# Editing an antibody Fv against a Segatella copri epimerase/dehydratase

A tyrosine at the end of a helix, met by aromatic side chains from the starting antibody's light chain, distinguished this site on the NAD-dependent epimerase/dehydratase of Segatella copri. All structures and binding outcomes were predicted by computation, and none was measured.

Target sequence: MLVSFGSYFEIGENSENRSFSENDLLLSMRRVPNAYCISKRLLSRYFSSVSDKASFLHFILPTIYSEYEDQNRLIPYMLRAIKNGEKLSFTSGEQVRQYLYVDEVPKIIEEAIDRHIPSGIYNIEGNETLSVKQIVCKLLEAYGIQPDVGMFGTAQRQDEGMKILRLDGSKLNSLIDHYCNHTILSVLGKYESFIRQT

Starting Fv: VH: EVQLLESGGGLVQPGGSLRLSCAASGFTFSNYTMSWVRQAPGKGLEWVSVISWDGDQTYYADSVKGRFTISRDNSKNTLYLQMNSLRAEDTAVYYCTTRKLRLNGDAKGYWGQGTLVTVSS VL: DIVMTQSPLSLPVTPGEPASISCRSSQSLLNFFGRNYLDWYLQKPGQSPQLLIYLASKRASGVPDRFSGSGSGTDFTLKISRVEAEDVGVYYCMQLTKYPFTFGQGTKLEIK

This is the structural model for those sequences.
């Protein structure tokens, strides 16, 4: 049994308020931003082409977050800025992404294996669909700081391309009963504990 | 210059309802988290409720949870408090207030003049 | 809930002399970043409250430098170095670390 991962960035450029199924992702002709995303798209399409010949589970991930993530990612960046009193500046903050806490992923995979789900490609739908602005504001309010209007750009940028990225996870969700227990706010204590230990 | 003007107070029987309003002017209302604070006659201050600048997050004191609903309309620069199932202990002057703590450590705060709510049979 | 306890509850002061008000919390007000989310407010007779001190020790805009706040964790103090007649009123501490936010009982400062 091979387990592999794709990324919902394989969808490519999108401003439609919709969710994308596995087939929508695999058939997308939308532009992707870089070679990494191209290679992920090719890998997912390779697994689609050999689905009758190999035993595999290929999971398409939304945005995964963790207290161990790169310090330049949004949540660690925000915590550092709050700690140091640094001025924050974002372009628009209107991008919408789907989020899932890292610890949910192995639980989902374990249940998928235990239930002997068919070989194939499966979206893992995150339990929070949020804009950057919404996450920034939630984090600031959790620490008693009100955002300034000047944190976000003066106009929305139509040329950012990937404005809204959301997975439809109904295929996997019909086969497993996993319930996500974590939200960004609920795991702030884990980020805090990690920072104290380092 | 900055004004917070509460209205909608008055006399109401126990079990009744009132809706308080707070009209804001002289500042960019949509940048501020807004609160209600009350003061029973001759007593101290009691925090009642808060709503985030975009309305996404609300919190309540235990004494009013489930009976009171805070809301805002940023297009009208107005804060609201819907008070249901009123009790005698809800009798107080209700203040509309705000406190903005900026990331750089600067803060501002404004208070209205208050509106009296009397709950009496 | 975090209980805020002020002392004294009544504080008669001779004009020109210092005054000190204590506020204690039932739990630490330090957040992860080492900030104490404690405000001091003054309610002058017949007026709405006004912010004096935030983050335990920072003066709000327009507050005279005779007002100072200090303390950390559970013990906080507001000091007035030289009381003036305009300083009469009721002083409240308020914690903003954990919902529900709570006030102290108030300290009435009077000129004797």
């Amino acid at each position: 049994m091979l387990v592999s991962f794709g990324s919902y960035f394989e969808i490519g450029e999108n401003s439609e308020n919709r969710s994308f199924s596995e087939n929508d992702l695999l058939l997308s002709m939308r532009r992707v931003p870089n070679a990494y995303c191209i290679s992920k798209r090719l890998l997912s399409r390779y697994f689609s082409s050999v689905s009758d010949k190999a035993s595999f589970l290929h999971f398409i991930l939304p945005t995964i977050y963790s207290e161990y993530e790169d310090q330049n990612r949004l949540i660690p960046y925000m915590l550092r800025a709050i700690k140091n009193g640094e001025k924050l500046s974002f372009t628009s903050g209107e991008q919408v992404r789907q989020y899932l806490y890292v610890d949910e992923v192995p639980k989902i995979i374990e249940e998928a294996i235990d239930r002997h789900i068919p070989s194939g490609i499966y979206n893992i739908e995150g339990n929070e669909t949020l804009s950057v602005k919404q996450i920034v504001c939630k984090l600031l309010e959790a620490y008693g700081i009100q955002p300034d209007v000047g944190m976000f750009g003066t106009a929305q940028r139509q040329d950012e391309g990937m404005k809204i990225l959301r997975l439809d996870g109904s295929k996997l969700n019909s086969l497993i009963d996993h319930y996500c227990n974590h939200t960004i706010l609920s795991v702030l204590g884990k980020y805090e504990s990690f920072i104290r230990q380092t | 210059e900055v004004q917070l003007l509460e209205s909608g107070g008055g006399l109401v029987q126990p079990g009744g309802s009132l809706r308080l309003s707070c009209a804001a002017s002289g500042f960019t209302f949509s940048n501020y988290t807004m609160s209600w604070v009350r003061q029973a006659p001759g007593k101290g201050l009691e925090w009642v409720s808060v709503i985030s600048w975009d309305g996404d997050q609300t919190y309540y004191a235990d004494s009013v949870k489930g009976r009171f609903t805070i809301s805002r309309d940023n297009s009208k620069n107005t804060l609201y408090l819907q008070m249901n199932s009123l009790r005698a202990e809800d009798t107080a002057v209700y203040y509309c207030t705000t406190r903005k703590l900026r990331l750089n450590g600067d803060a501002k705060g404004y208070w209205g003049q208050g509106t009296l709510v009397t709950v009496s049979s | 809930d975090i209980v805020m306890t002020q002392s004294p509850l009544s504080l008669p002061v001779t004009p020109g002399e210092p005054a000190s008000i204590s506020c204690r919390s039932s739990q630490s007000l330090l957040n992860f970043f080492g900030r104490n989310y404690l405000d001091w407010y003054l309610q002058k007779p017949g007026q709405s409250p006004q912010l004096l001190i935030y983050l335990a020790s920072k003066r709000a805009s327009g507050v005279p430098d005779r007002f100072s706040g200090s303390g950390s964790g559970t013990d906080f103090t507001l000091k007035i170095s030289r009381v003036e007649a305009e300083d009469v009123g009721v002083y409240y501490c308020m914690q903003l670390t954990k919902y529900p936010f709570t006030f102290g009982q108030g300290t009435k400062l009077e000129i004797k």

Numbering is sequential along each chain. Antibody residues are labelled heavy-chain or light-chain, and all others belong to the target. Initially, CDR-H2 faced the helix bearing K133, C137 and K138, CDR-H3 followed the loop from G144 to D148, and CDR-L1 covered Y143 and nearby helices. Each round edited the best design so far, called the parent.

## Round 1: heavy-chain L103->Y

With heavy-chain L103->Y in CDR-H3, the modelled interface deteriorated, and the parent was kept. The leucine had rested against target I82, G85, L88 and I145. Tyrosine could not be placed reliably, perhaps because this largely nonpolar patch suited a smaller aliphatic group.

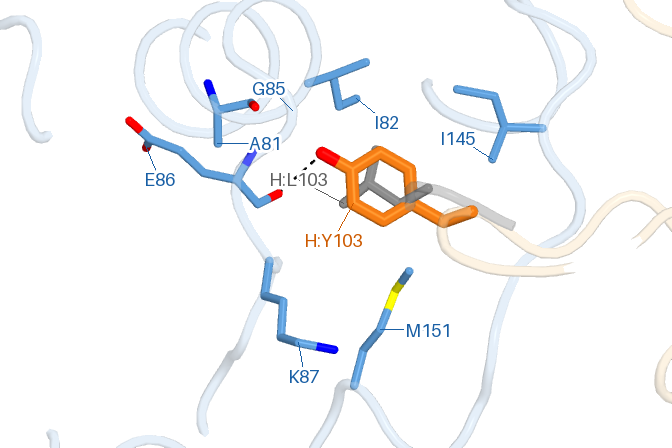
Heavy-chain L103->Y near target I82, G85 and I145, with the old side chain gray, the new one orange and target residues blue. Dashes in these pictures mark polar contacts in a single prediction; the discussion ignores those that don't recur across predictions.

## Round 2: heavy-chain W53->F and L101->V, light-chain Y37->M

Heavy-chain W53->F and L101->V with light-chain Y37->M made the modelled interaction much stronger, giving a new parent. In CDR-H2, tryptophan had touched target K133 and C137; the smaller phenylalanine lay along Q134, C137, K138 and E141, its backbone hydrogen-bonding to E141. The CDR-H3 valine preserved backbone pairing with Q146 but gave up packing on G144. The CDR-L1 methionine only grazed Y143 and G144, losing tyrosine's hydrogen bond.

Heavy-chain D54 gained a salt bridge to target K138, while heavy-chain R102 lost its bridge to D148. The interface may have settled into a better fit, but no single edit could be credited.

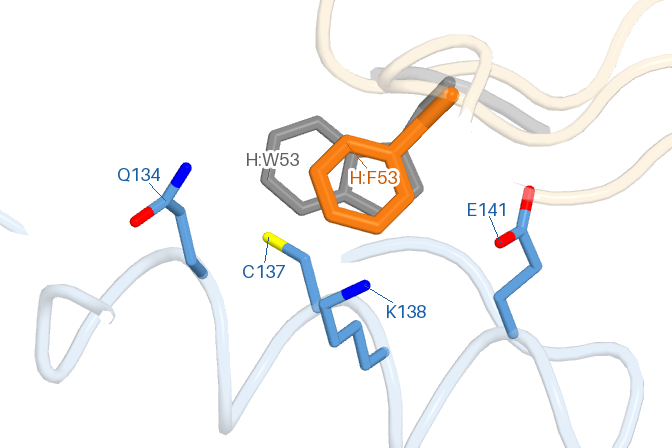
Heavy-chain W53->F beside target Q134, C137, K138 and E141, with the old binder superimposed on the new pose.

## Round 3: light-chain F101->R

Light-chain F101->R in CDR-L3 left the design far less likely to bind, by the model, and was discarded. Neither side chain contacted the target consistently, but heavy-chain F53 lost its hydrogen bond to E141. Replacing an aromatic ring with a charge may have disturbed packing within the antibody.

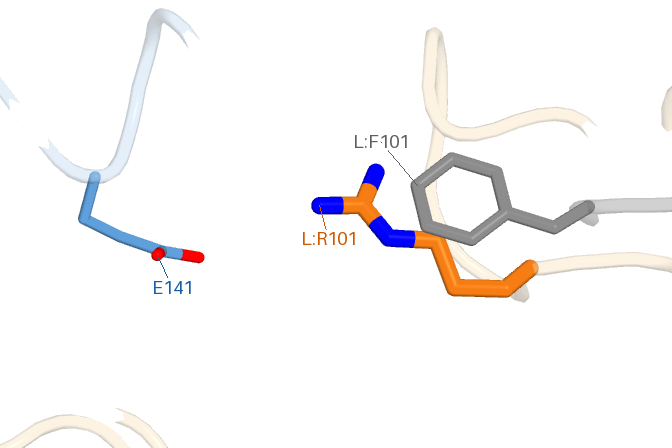
Light-chain F101->R shown with target E141.

## Round 4: heavy-chain D54->G

The modelled interface deteriorated sharply after heavy-chain D54->G in CDR-H2, so the parent stood. Aspartate had formed a salt bridge with target K138, whereas the glycine's placement was uncertain. Lost charge pairing and added loop flexibility were both plausible causes.

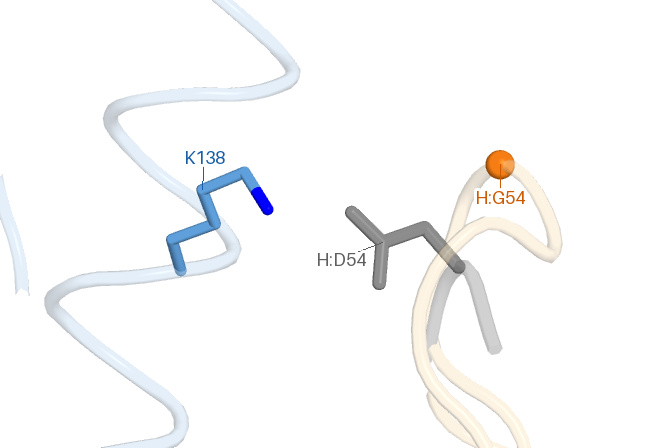
Heavy-chain D54->G beside target K138.

## Round 5: heavy-chain F53->V

Heavy-chain F53->V made the modelled interaction much weaker and was dropped. The ring had covered the target helix from Q134 to E141, and no dependable position emerged for valine. A short, branched side chain probably could not span that surface.

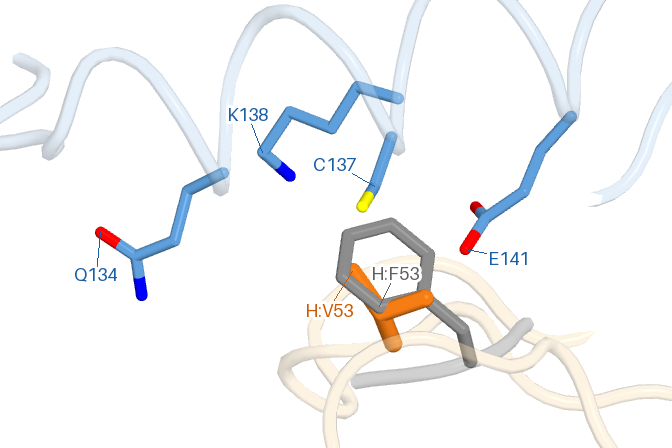
Heavy-chain F53->V against target Q134, C137, K138 and E141.

## Round 6: heavy-chain N31->L, light-chain A56->G

Together, heavy-chain N31->L and light-chain A56->G improved the modelled interface and were carried forward. In CDR-H1, asparagine's packing on target P147 gave way to light leucine contacts with K133, C137, Q146 and P147. The CDR-L2 position had no persistent target contact before or after. Leucine may have suited the nonpolar parts of this surface, though the contacts did not clearly explain the gain.

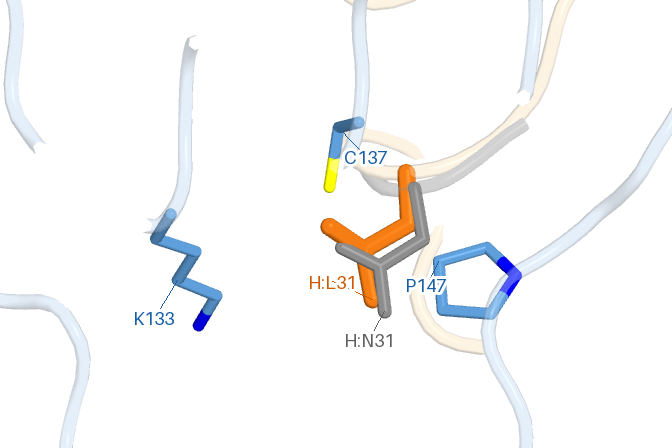
Heavy-chain N31->L near target K133, C137 and P147.

## Round 7: heavy-chain S52->H and D56->Q

After heavy-chain S52->H and D56->Q in CDR-H2, the modelled interaction got weaker, and neither edit was kept. Histidine lost serine's faint contact with target E141. Glutamine brushed L130, Q134 and K138 but, being neutral, could not retain the salt bridge to K138. Heavy-chain F53 also lost its bond to E141, and these losses apparently outweighed new CDR-H1 contacts.

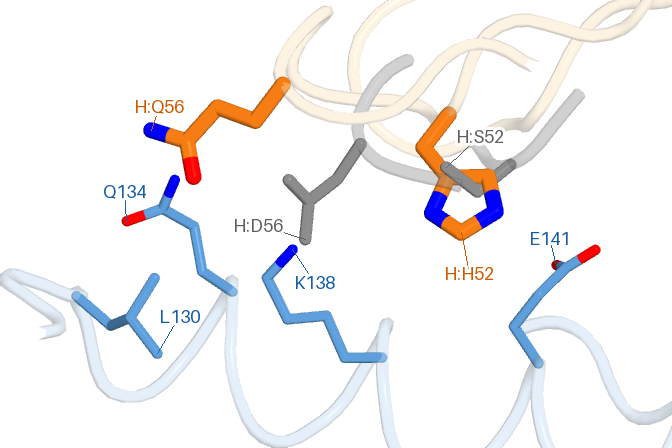
Heavy-chain D56->Q and S52->H with target L130, Q134, K138 and E141.

## Round 8: heavy-chain L31->Q and D54->I, light-chain M37->L

Combining heavy-chain L31->Q and D54->I with light-chain M37->L made binding far less likely, by the model, and the parent remained. Glutamine only skimmed target Q146, and the light-chain leucine only Y143. Isoleucine lay loosely near Q134 and K138 without aspartate's salt bridge. That loss echoed round 4, although its share could not be isolated.

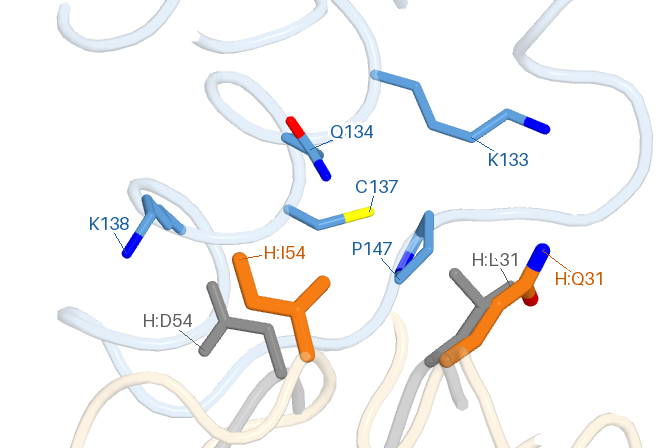
Heavy-chain L31->Q and D54->I near target K133, Q134, K138 and P147.

## Round 9: heavy-chain R99->G and K100->T

Heavy-chain R99->G and K100->T in CDR-H3 caused a large deterioration of the modelled interface and were set aside. Arginine had hydrogen-bonded to the backbone of target G144, while lysine had merely grazed Q146. Neither replacement could be positioned with confidence. Removing the arginine may have freed the loop from an anchor.

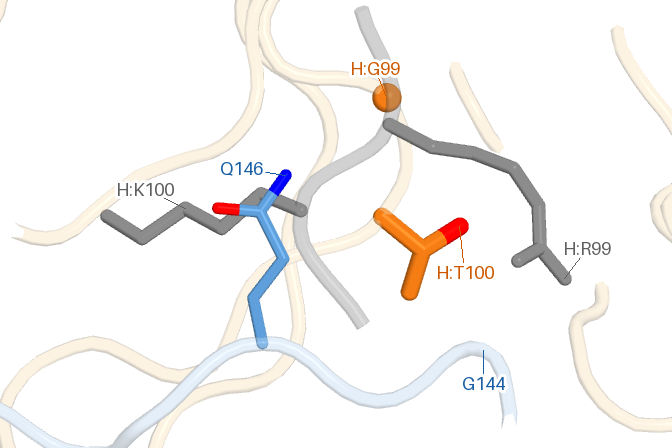
Heavy-chain R99->G and K100->T beside target G144 and Q146.

## Round 10: heavy-chain T33->K and Q57->E

The design bearing heavy-chain T33->K and Q57->E was less likely to bind, by the model, and was not retained. In CDR-H1, lysine still packed against target E141 but lacked threonine's hydrogen bond, suggesting that geometry mattered more than opposite charge. The CDR-H2 glutamate pressed closer to L185, while heavy-chain R99 lost its bond to G144.

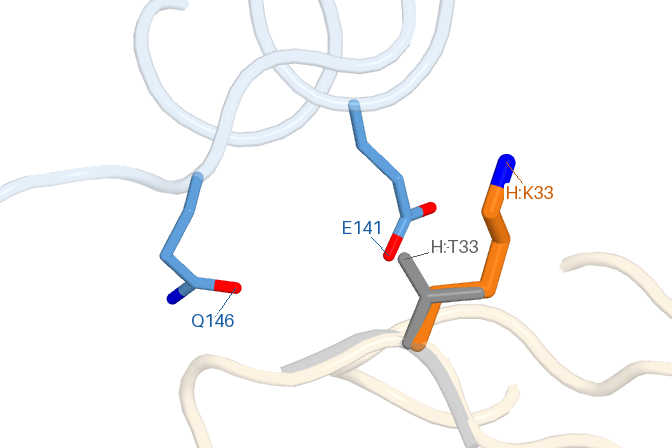
Heavy-chain T33->K with target E141 and Q146.

## Round 11: heavy-chain K100->Q

With heavy-chain K100->Q in CDR-H3, the modelled interaction got stronger, and this design became the parent. Both side chains made only glancing contact with target Q146. However, heavy-chain Y32 gained packing on P147 and a hydrogen bond to its backbone, and heavy-chain L31 settled against K133, although heavy-chain T33 lost packing on E141. The benefit therefore seemed indirect.

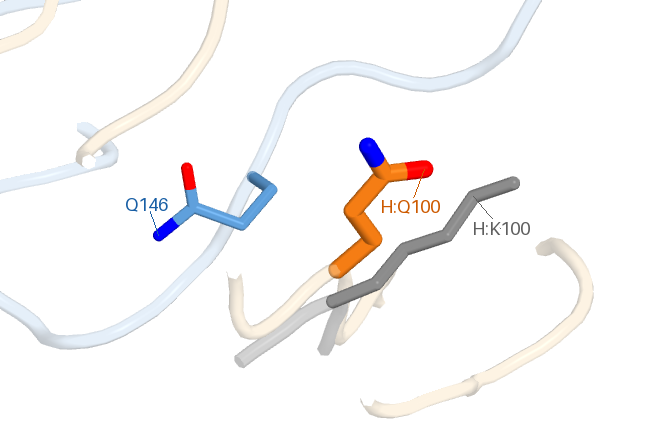
Heavy-chain K100->Q beside target Q146.

## Round 12: heavy-chain L31->T and I51->K, light-chain N31->V

Heavy-chain L31->T and I51->K with light-chain N31->V greatly weakened the modelled interaction and were discarded. Threonine lay against target K133 and C137, valine kept a faint contact with Y143, and lysine lost isoleucine's slight touch on E141. Despite new hydrogen bonds elsewhere, heavy-chain F53 lost its bond to E141 and light-chain F32 left I195. A charge at the base of CDR-H2 may have distorted that loop.

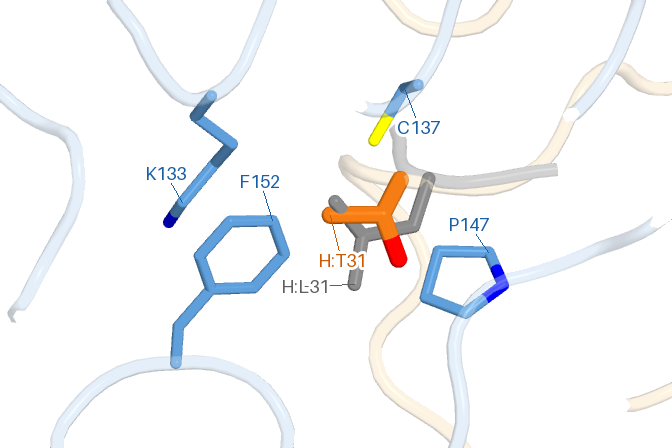
Heavy-chain L31->T near target K133, C137, P147 and F152.

## Round 13: heavy-chain D54->G

When heavy-chain D54->G recurred on the current parent, the modelled interface deteriorated, though less than in round 4, and the edit was dropped. The salt bridge to target K138 vanished, and glycine made no lasting contact. This again suggested that the carboxylate was useful.

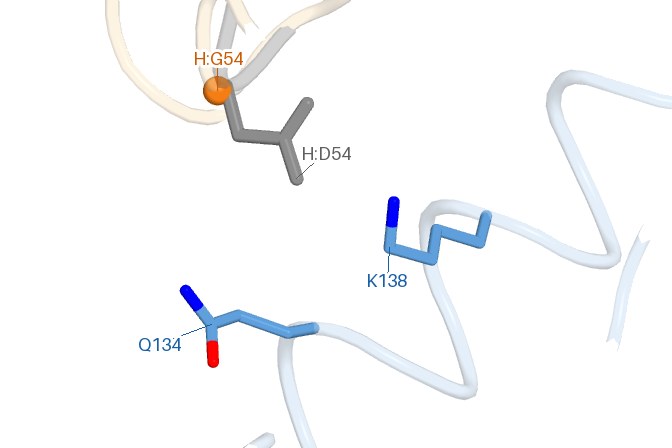
Heavy-chain D54->G with target Q134 and K138.

## Round 14: heavy-chain R99->G and R102->T

Heavy-chain R99->G and R102->T left the Fv much less likely to bind, by the model, so the parent was kept. The arginines' hydrogen bonds to the backbones of target G144 and P147 disappeared, and threonine only brushed P147, D148 and V149. Heavy-chain V101 also lost its backbone pairing with Q146, suggesting that CDR-H3 had slipped along the target loop.

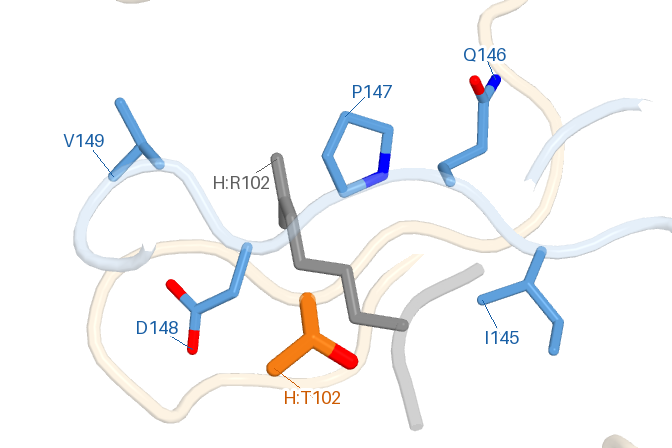
Heavy-chain R102->T along target I145 to V149.

## Round 15: heavy-chain R99->L and R102->K

The modelled interaction became far weaker with heavy-chain R99->L and R102->K, and both were rejected. Leucine made no stable target contact, and lysine leaned on Q146 instead of P147 and D148. The bonds to the G144 and P147 backbones were again lost. Lysine's charge did not rescue the pair, perhaps because arginine's reach and hydrogen-bond geometry were needed.

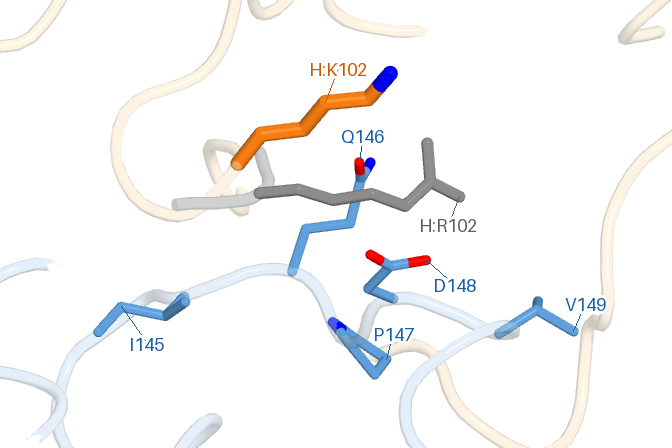
Heavy-chain R102->K along target I145 to V149.

## Round 16: heavy-chain I51->V, F53->L and R102->K

Following heavy-chain I51->V, F53->L and R102->K, the modelled interface deteriorated greatly, leaving the parent in place. Valine grazed target E141 as isoleucine had. Leucine kept the contact with C137 and the bond to E141 but traded packing on Q134 and K138 for E141 and P147. Lysine lost arginine's hold on P147 and D148, and heavy-chain Y32 also released P147. These conservative edits may jointly have loosened the fit to both helix and loop.

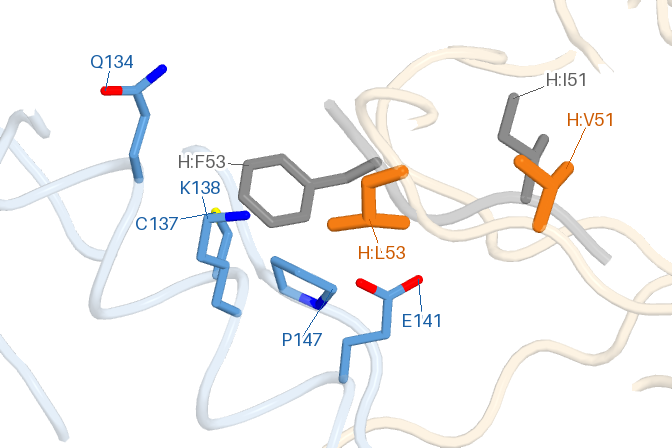
Heavy-chain F53->L and I51->V with target Q134, C137, K138, E141 and P147.

## The final design and the preferences of the site

The best design came from round 11. It carried heavy-chain N31->L, W53->F, K100->Q and L101->V, with light-chain Y37->M and A56->G. Its interface was confidently predicted, and by the model it was far more likely to bind than the starting Fv.

Final Fv: VH: EVQLLESGGGLVQPGGSLRLSCAASGFTFSLYTMSWVRQAPGKGLEWVSVISFDGDQTYYADSVKGRFTISRDNSKNTLYLQMNSLRAEDTAVYYCTTRQVRLNGDAKGYWGQGTLVTVSS VL: DIVMTQSPLSLPVTPGEPASISCRSSQSLLNFFGRNMLDWYLQKPGQSPQLLIYLGSKRASGVPDRFSGSGSGTDFTLKISRVEAEDVGVYYCMQLTKYPFTFGQGTKLEIK

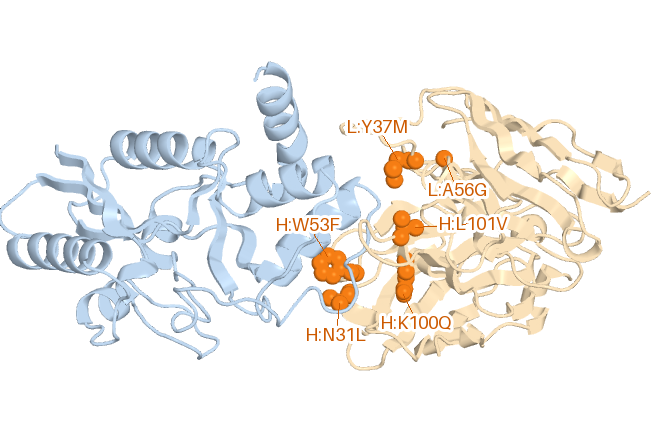
The final complex, with the target pale blue, the binder pale orange and side chains that differ from the start as orange spheres.

Against the target helix, the predictions favored phenylalanine at heavy-chain 53, aspartates at heavy-chain 54 and 56 facing K138, and a small hydrogen-bonding residue at heavy-chain 33 facing E141. Single edits supported heavy-chain F53 and D54; the others were inferred from combinations.

Along the target loop, they favored hydrogen bonds to exposed backbone, supplied by the side chains of heavy-chain R99, R102 and Y32 and the backbone of heavy-chain V101, although the arginines were never edited alone. Neutral glutamine was preferred to lysine at heavy-chain 100, and leucine to tyrosine at heavy-chain 103, beside I82 and I145. Light-chain F32 and F33 provided aromatic cover around I195 and Y143, and light-chain R35 bonded to the I82 and K83 backbones, but these positions went untested.

The predictions argued against removing the acids near K138, shrinking heavy-chain F53 or replacing the CDR-H3 arginines. They also disfavored a positive charge at light-chain 101, and possibly at heavy-chain 51, even though these positions had little or no contact with the target.